Designing an antibody Fv against a bacterial response regulatory domain-containing protein

This site mixes oily side chains with charged ones on a largely helical surface. Covering the former releases water, but burying the latter costs energy unless they find partners. All structures and binding changes described here come from a computational model assessing predicted interfaces, not from measurement.

The target is a bacterial response regulatory domain-containing protein: METIGKVLLVEAKKCDREVLPKLLKCLGFQTIVAENTEEALSLLKSNEGNKIDAILLSVEILNTNALDLIEWLRKRHKDDEIIISSCEPLDELLCNTLGVAFVQKPITNFKTIDIALSNAILNRKARSQK

The starting Fv is: VH: EVQLVQSGAEVKKPGSSVKVSCKASGYTFTDYPINWVRQAPGQGLEWMGEIFPLVDMTFYAQKFQGRVTITADKSTSTAYMELSSLRSEDTAVYYCARLVKLSYQIYSWDYWGQGTTVTVSS VL: DIQMTQSPSSLSASVGDRVTITCRISENIGYNLAWYQQKPGKAPKLLIYAADNLEDGVPSRFSGSGSGTDFTLTISSLQPEDFATYYCQHPSLNTPTFGQGTKLEIK

A model of the two together, with the target as the first chain:
């Protein structure tokens, strides 16, 4: 299957860093993995950042570092290129208020995450054409 | 050449189980999901389930939950569908099909197995 | 769950006729709709993907159109080999859905 986009996966848990890239590959996405938001920001600021089509931030609960990444993207009008995936139901409400895409963990519905990532990539492509 | 070759026809008694195989060749088996459907005589297509071999994850139609088990053997590039507690209504042709992603949220089932006839009769 | 309804359920036509089969879906599925041809004793064969894209090797007399909830398969000039059953499908992950089929017979 040919890849249809490159996703920056931000995931602190080792087991999920091993499984989630395979899941995303099943959905046609190539992944670059970061263990935390500091590493993710470093990648986004590098030349490799130009090749990233969408960001999947996988956390147990939103924290200050995650909110800082969202704000960094928002200042660049790129907050429609990130998906937050969290176990905490209240994080969905916060993401809705912020206008940021959210996918509830555990990811047991491939359709939901595929739609979210596809929309994030299409948002980026639409911006690039302007 | 991509091929999906299914196991031969089976005649089963009510209450027993059947396990149909689907051997893939001509492509990297773990790169594509496999779907299972069935078609009763004179009827339409009915989806049973889907397996993603790379991550060994399966999804089942609600109607078949609890009776169907879909598995994959990566070493032989073969998917399996097992249906238990067979009834006469399970008499059908069973197909496997490969799912391909063509674009964002756009899919097709581009290659199908030849079908396996399962007859359930006493 | 998504409901998909094909019209008509069966159709009689002559070689050379223009045939139209419709598929209506209970919710907006964008362009994620496929059409298949199935001959007796054979597996379905992919004709059209993404509503209006012709699969390689499929004759140009086949075409698809529509988006959202209403889709159409058209055969512009029927040939003898086109008498078959046709299915529309929403090939979504984890919940693919088929129409009930349209049987196209020789008049």
């Amino acid at each position: 299957m040919e890849t249809i986009g490159k996703v920056l996966l931000v995931e602190a848990k080792k087991c999920d860093r091993e499984v989630l890239p395979k899941l995303l590959k099943c959905l046609g996405f190539q992944t670059i993995v970061a263990e935390n938001t500091e590493e993710a920001l470093s990648l986004l600021k590098s030349n490799e950042g130009n090749k990233i089509d969408a960001i999947l931030l996988s956390v147990e609960i939103l924290n200050t570092n995650a909110l800082d990444l969202i704000e960094w993207l928002r200042k660049r009008h790129k907050d429609d290129e990130i998906i937050i995936s969290s176990c905490e139901p209240l994080d969905e409400l916060l993401c809705n208020t912020l206008g940021v895409a959210f996918v509830q963990k555990p990811i047991t519905n491939f359709k939901t995450i595929d739609i979210a990532l596809s929309n994030a990539i299409l948002n980026r492509k639409a911006r690039s054409q302007k | 050449e991509v091929q999906l070759v299914q196991s031969g026809a089976e005649v089963k008694k009510p209450g027993s189980s059947v396990k149909v195989s689907c051997k893939a060749s001509g492509y990297t088996f773990t790169d594509y999901p496999i779907n299972w459907v069935r078609q009763a005589p004179g009827q339409g297509l009915e989806w049973m389930g889907e397996i993603f071999p790379l991550v060994d994850m399966t999804f089942y139609a609600q109607k078949f939950q609890g009776r169907v088990t879909i598995t994959a053997d990566k070493s032989t590039s073969t998917a399996y569908m097992e249906l238990s507690s067979l009834r006469s209504e399970d008499t059908a042709v069973y197909y496997c099909a490969r799912l391909v992603k063509l674009s964002y949220q756009i899919y097709s089932w581009d290659y199908w197995g030849q079908g396996t006839t399962v007859t359930v009769s006493s | 769950d998504i409901q998909m309804t094909q019209s008509p359920s069966s159709l009689s036509a002559s070689v050379g006729d223009r045939v139209t089969i419709t598929c209506r879906i209970s919710e907006n599925i964008g362009y994620n709709l496929a059409w298949y041809q199935q001959k007796p004793g054979k597996a379905p064969k992919l004709l059209i993907y993404a509503a209006d894209n012709l699969e390689d090797g499929v004759p140009s007399r086949f075409s698809g159109s529509g988006s959202g909830t209403d889709f159409t398969l058209t055969i512009s000039s029927l040939q003898p080999e086109d008498f078959a059953t046709y299915y529309c499908q929403h090939p979504s992950l984890n919940t693919p859905t088929f129409g009930q089929g349209t049987k196209l017979e020789i008049k």

Binder residues carry H: or L: for the heavy or light chain, each numbered sequentially, while target residues have no prefix. Each trial modifies the parent sequence, meaning the best design so far.

1. H:Lys101 forms a salt bridge with Asp114, hydrogen-bonds to the Leu27 backbone and touches Met1 and Ile4, while L:Ser92 meets Lys111. Do H:K101I and L:S92Q make a better, worse or equivalent binder? A far worse one, by prediction. No reliable pose emerges. Losing lysine's charge is a plausible cause, though the two replacements cannot be separated.

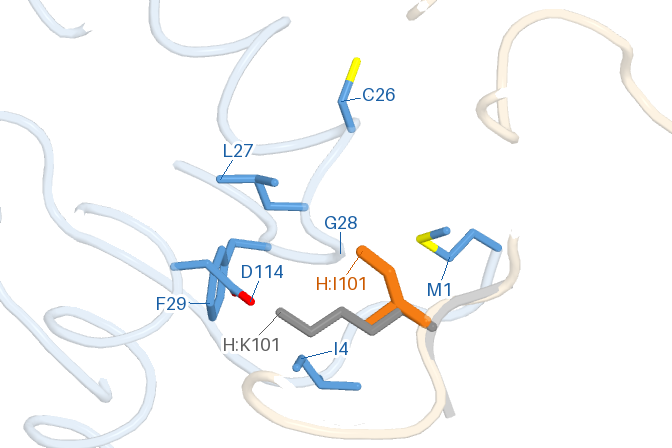
H:K101I is overlaid on the parent pose near Leu27 and Asp114, with the old side chain gray, the new orange and target residues blue. The close-ups each come from a single predicted structure, whose polar contacts are dashed; some don't hold up in repeat predictions, and the text doesn't count them.

2. H:Phe52 rests against Cys26 and Phe110. H:Tyr104 hydrogen-bonds to the Ile4 backbone and lies among Ile4, Ser118, Ile121, Leu122 and Lys125. Do H:F52I and H:Y104I disrupt association? Yes, predicted association is severely disrupted. The variant cannot be placed with confidence. Isoleucine stays hydrophobic but probably cannot stand in for one or both broad rings.

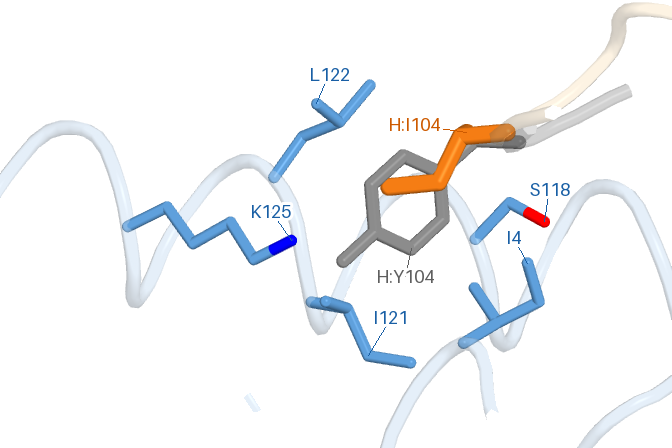
H:Y104I is shown with Ile4, Ile121 and Leu122.

3. H:Pro33 has no steady contact, and L:Asn94 hydrogen-bonds to the Phe110 backbone. Will H:P33L and L:N94L let the binder engage more strongly? No, far less strongly in the model, which finds no dependable pose. A leucine side chain cannot supply that hydrogen bond, and removing proline may also reshape the first heavy-chain loop.

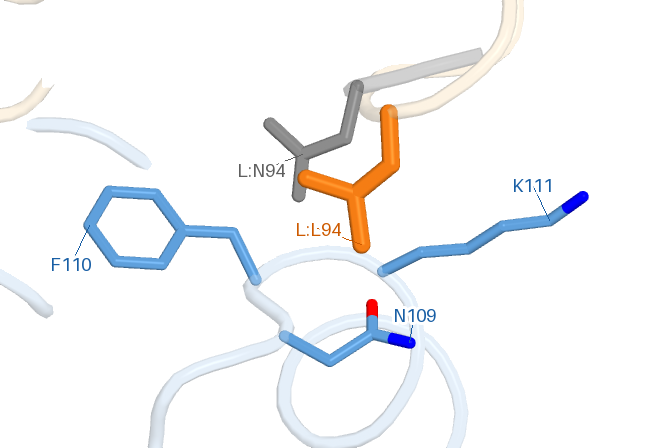
L:N94L is overlaid on the parent pose near Asn109, Phe110 and Lys111.

4. H:Gln105 lies against Ile115 and Ser118. How does H:Q105R stack up against the parent sequence? Roughly level in predicted binding, so it is not kept. Arginine retains both contacts and adds a hydrogen bond to Asn119, which may merely repay the cost of displacing water.

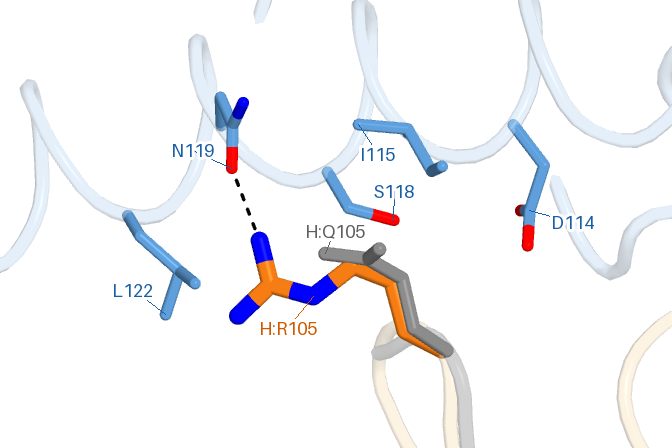
H:Q105R is shown with Ile115, Ser118 and Asn119.

5. H:Asp31 grazes Met1 and Lys25, H:Tyr104 bonds to the Ile4 backbone, and L:Leu93 touches Phe110, Lys111 and Asp114. After H:D31P, H:Y104W and L:L93F, does the binder bind more or less avidly? Much less avidly, the model suggests. Without a trustworthy pose, crowding by larger rings and backbone strain from proline remain only possibilities.

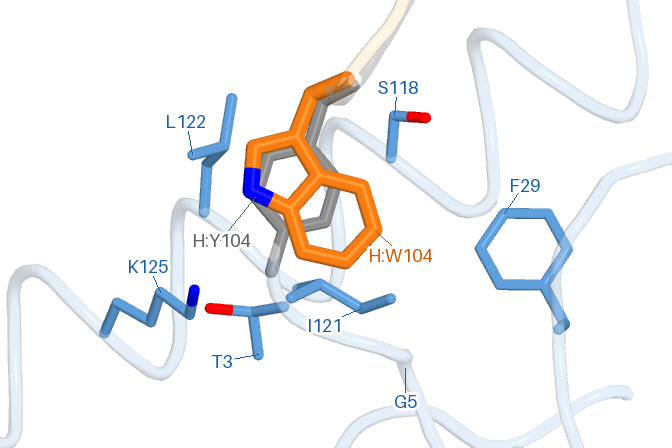
H:Y104W is shown with Phe29, Ile121 and Leu122.

6. L:Ile29 makes no lasting contact with the target. Is the L:I29V variant better, worse or equivalent? Equivalent in computed binding, and isoleucine stays. Valine makes no lasting contact either, so trimming one carbon here probably leaves the interface alone.

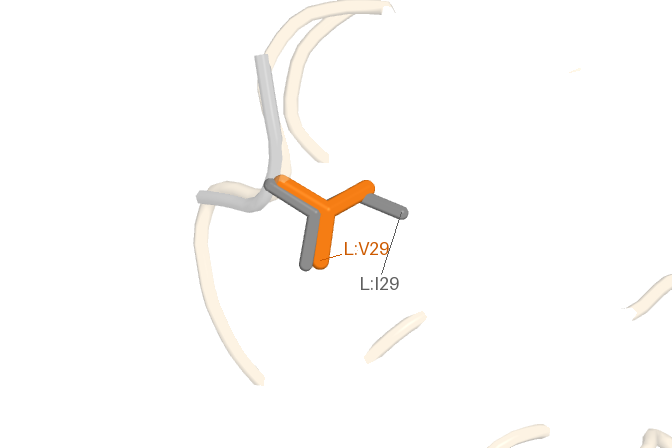
L:I29V is shown with no target residue close enough to draw.

7. H:Gln105 still holds its polar side chain against Ile115 and Ser118. Does H:Q105L disrupt association? No, predicted association improves, and this variant becomes the parent sequence. Leucine touches both residues and also Asp114, while L:Leu93 loses contact with Lys111. A compact hydrocarbon likely suits the surface around Ile115 better than glutamine or arginine does.

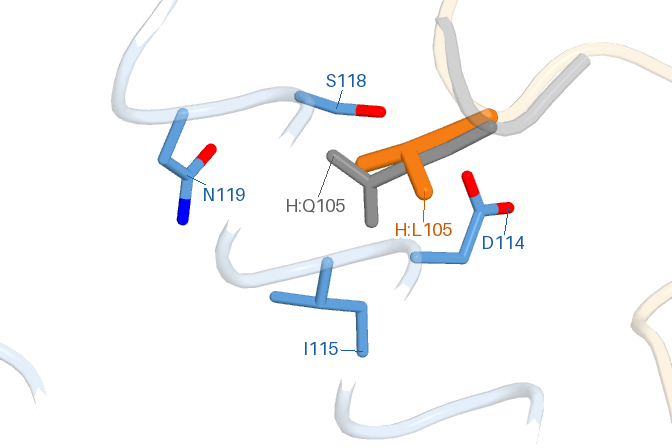
H:Q105L is shown with Asp114, Ile115 and Ser118.

8. H:Leu102, L:Gly30 and L:Pro91 all lack steady target contacts. Will H:L102R, L:G30D and L:P91D let the binder engage more strongly? Yes, according to the model, and all three are carried forward. L:Asp91 forms a salt bridge with Lys111, H:Arg102 brushes Met1, and L:Asp30 finds no regular target partner. The pose shifts: H:Glu50 also pairs with Lys111, H:Asp31 meets Cys26 and H:Pro33 meets Phe110, while H:Leu54 leaves Lys25 and Cys26 and H:Val55 leaves Lys22. Surrounding Lys111 with acids plausibly helps, but no single replacement can take the credit.

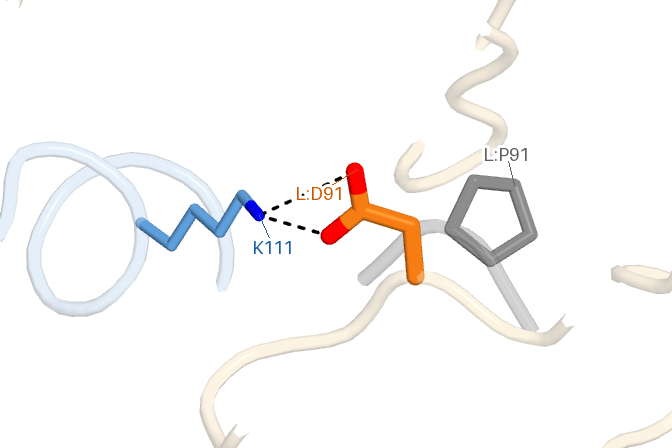
L:P91D is shown beside Lys111, with the earlier binder overlaid on the variant's pose.

9. H:Val55 only skims Val19 and Leu23, while H:Tyr104 bonds to the Ile4 backbone and touches Ser118, Ile121 and Leu122. How does the variant with H:V55I and H:Y104R compare with the parent sequence? It falls behind in predicted binding. H:Ile55 settles against Val19 and Leu23, but H:Arg104 keeps only Ser118 and Leu122. Losing tyrosine's fit probably outweighs the added packing.

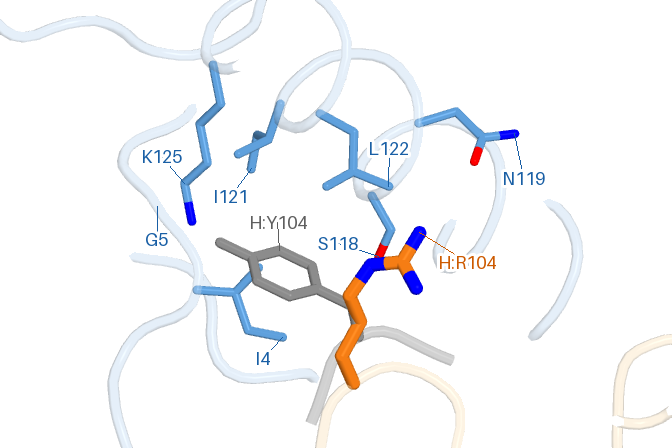
H:Y104R is shown with Ile4, Ser118 and Leu122.

10. H:Phe59 rests on Asn109, and H:Ser103 scarcely reaches Met1. After H:F59T and H:S103Y, is binding more or less avid? More avid, the model suggests, and both replacements join the parent sequence. Each new residue keeps its predecessor's contact, and H:Glu50 now touches Phe110. Small, polar threonine may suit Asn109, but the contacts do not clearly explain the gain.

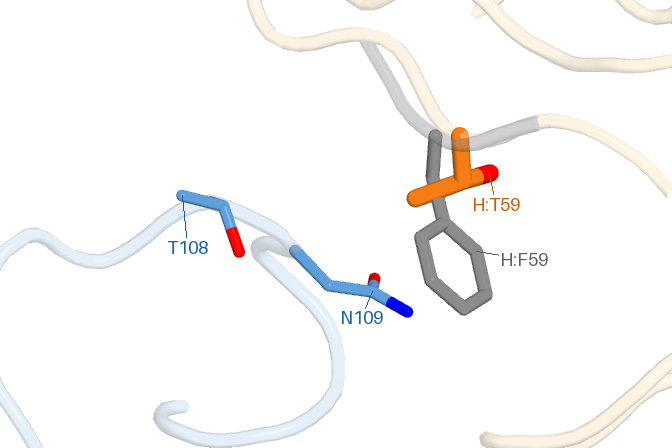
H:F59T is shown with Thr108 and Asn109.

11. H:Lys101 pairs with Asp114 and bonds to the Leu27 backbone, while H:Tyr104 spans from Ile4 to Lys125. Do H:K101Y and H:Y104Q give a better, worse or equivalent binder? A worse one, by prediction. H:Tyr101 hydrogen-bonds to Asp114 and H:Gln104 to Ser118, but the salt bridge, the bonds to the Leu27 and Ile4 backbones, and packing against Ile121, Leu122 and Lys125 disappear. The new bonds apparently cannot compensate.

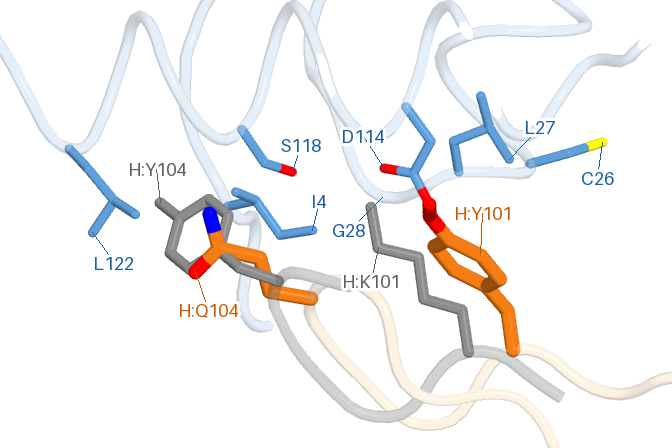
H:K101Y and H:Y104Q are shown with Ile4, Leu27, Asp114 and Ser118.

12. H:Phe52 contacts Leu23, Cys26 and Phe110, H:Thr59 meets Asn109, and H:Tyr107 touches Lys111 and hydrogen-bonds to Asp114. Do H:F52I, H:T59Y and H:Y107V disrupt association? Yes, drastically in the model, and no pose is convincing. Exchanging two rings for short, branched side chains may leave gaps, and valine has no hydroxyl for Asp114, though the added bulk of H:Tyr59 could also contribute.

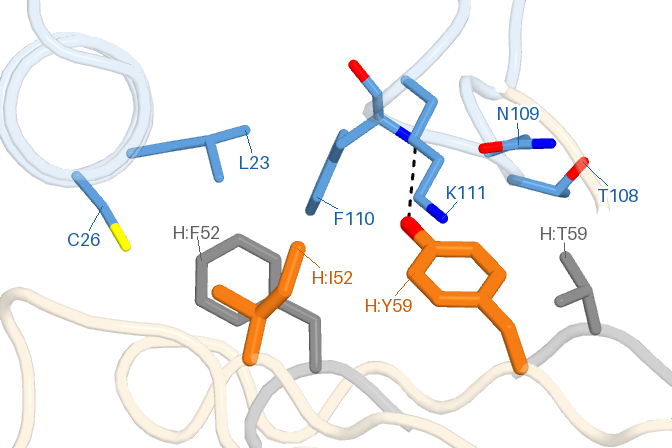
H:F52I and H:T59Y are shown with Leu23, Cys26, Asn109 and Phe110.

13. H:Leu99 lightly touches Phe110 and Lys111. Will H:L99D let the binder engage more strongly? No, it is expected to engage less strongly. Aspartate only grazes Lys111, and the salt bridge from H:Glu50 to that lysine is lost, although H:Tyr107 gains contact with Phe110. Another acid may disturb a charge cluster that is already satisfied.

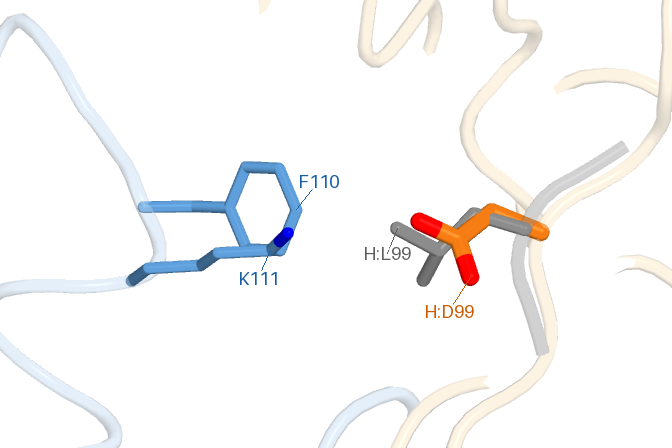
H:L99D is shown with Phe110 and Lys111.

14. H:Arg102 makes only glancing contact with Met1. Where does H:R102G stand against the parent sequence? Behind it in predicted binding. Glycine has no steady contact, and H:Tyr104 trades its hydrogen bond to the Ile4 backbone for one to Lys125. Glycine may loosen the loop that positions this tyrosine.

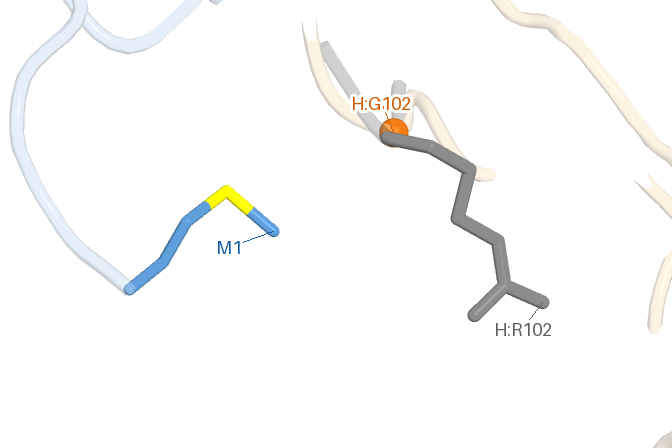
H:R102G is shown with Met1.

15. H:Thr59 touches Asn109, and H:Leu105 lies against Asp114, Ile115 and Ser118. After H:T59F and H:L105Y, does the binder hold on more or less avidly? Less avidly, the model indicates. H:Phe59 still meets Asn109, while H:Tyr105 exchanges Asp114 for Leu122. Hydrogen bonds from H:Tyr104 to Ile4 and from the L:Ser92 backbone to Lys111 vanish. Bulky H:Tyr105 may displace its neighbor, but restoring phenylalanine could also hurt.

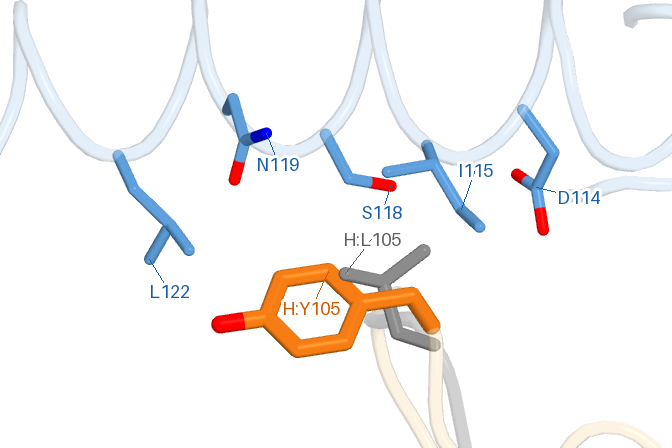
H:L105Y is shown with Ile115, Ser118 and Leu122.

16. H:Pro33 sits against Phe110, H:Leu105 covers Ile115 and its neighbors, and H:Tyr107 touches Lys111 and bonds to Asp114. Do H:P33Y, H:L105K and H:Y107E disrupt association? Yes, predicted association suffers greatly, leaving no reliable pose. Glutamate may repel Asp114, lysine may suit Ile115 poorly and tyrosine may crowd Phe110, but their shares are unknown.

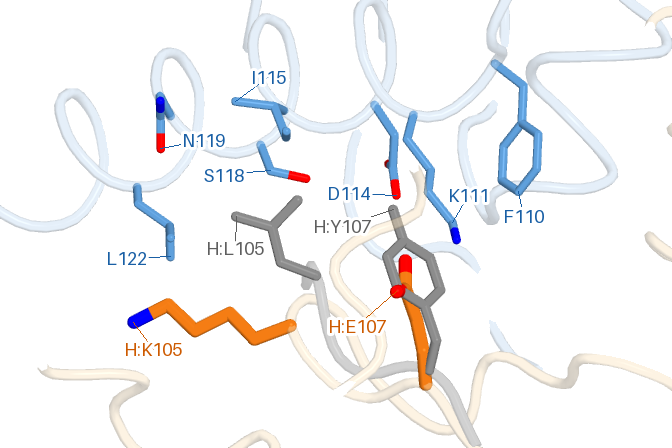
H:L105K and H:Y107E are overlaid on the parent pose near Lys111, Asp114 and Ile115.

The best design comes from trial 10 and is predicted to bind far better than the start. It carries H:F59T, H:L102R, H:S103Y, H:Q105L, L:G30D and L:P91D.

Its sequence is: VH: EVQLVQSGAEVKKPGSSVKVSCKASGYTFTDYPINWVRQAPGQGLEWMGEIFPLVDMTTYAQKFQGRVTITADKSTSTAYMELSSLRSEDTAVYYCARLVKRYYLIYSWDYWGQGTTVTVSS VL: DIQMTQSPSSLSASVGDRVTITCRISENIDYNLAWYQQKPGKAPKLLIYAADNLEDGVPSRFSGSGSGTDFTLTISSLQPEDFATYYCQHDSLNTPTFGQGTKLEIK

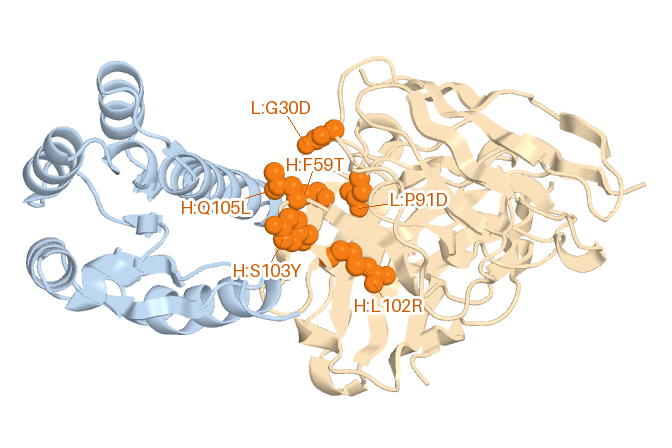
The final complex shows the target in pale blue and the binder in pale orange, with side chains that differ from the start as orange spheres.

The predictions favor an interface built around the third heavy-chain loop. Positive H:Lys101 and the hydroxyl of H:Tyr107 answer Asp114. H:Tyr104 offers a ring to Ile121 and Leu122 and a hydrogen bond to the Ile4 backbone. Compact, hydrophobic H:Leu105 covers Ile115 and is the only gain traced to a single replacement. Elsewhere, the favored design places aromatic H:Phe52 against Leu23, Cys26 and Phe110, small H:Thr59 by Asn109, and acidic H:Glu50 and L:Asp91 around Lys111.

The predictions argue against a further acid in place of H:Leu99 and against glycine in place of H:Arg102, even though both residues hardly reach the target. They also discourage replacing H:Phe52, H:Lys101, H:Tyr104 or H:Tyr107, although that evidence comes entirely from combined replacements.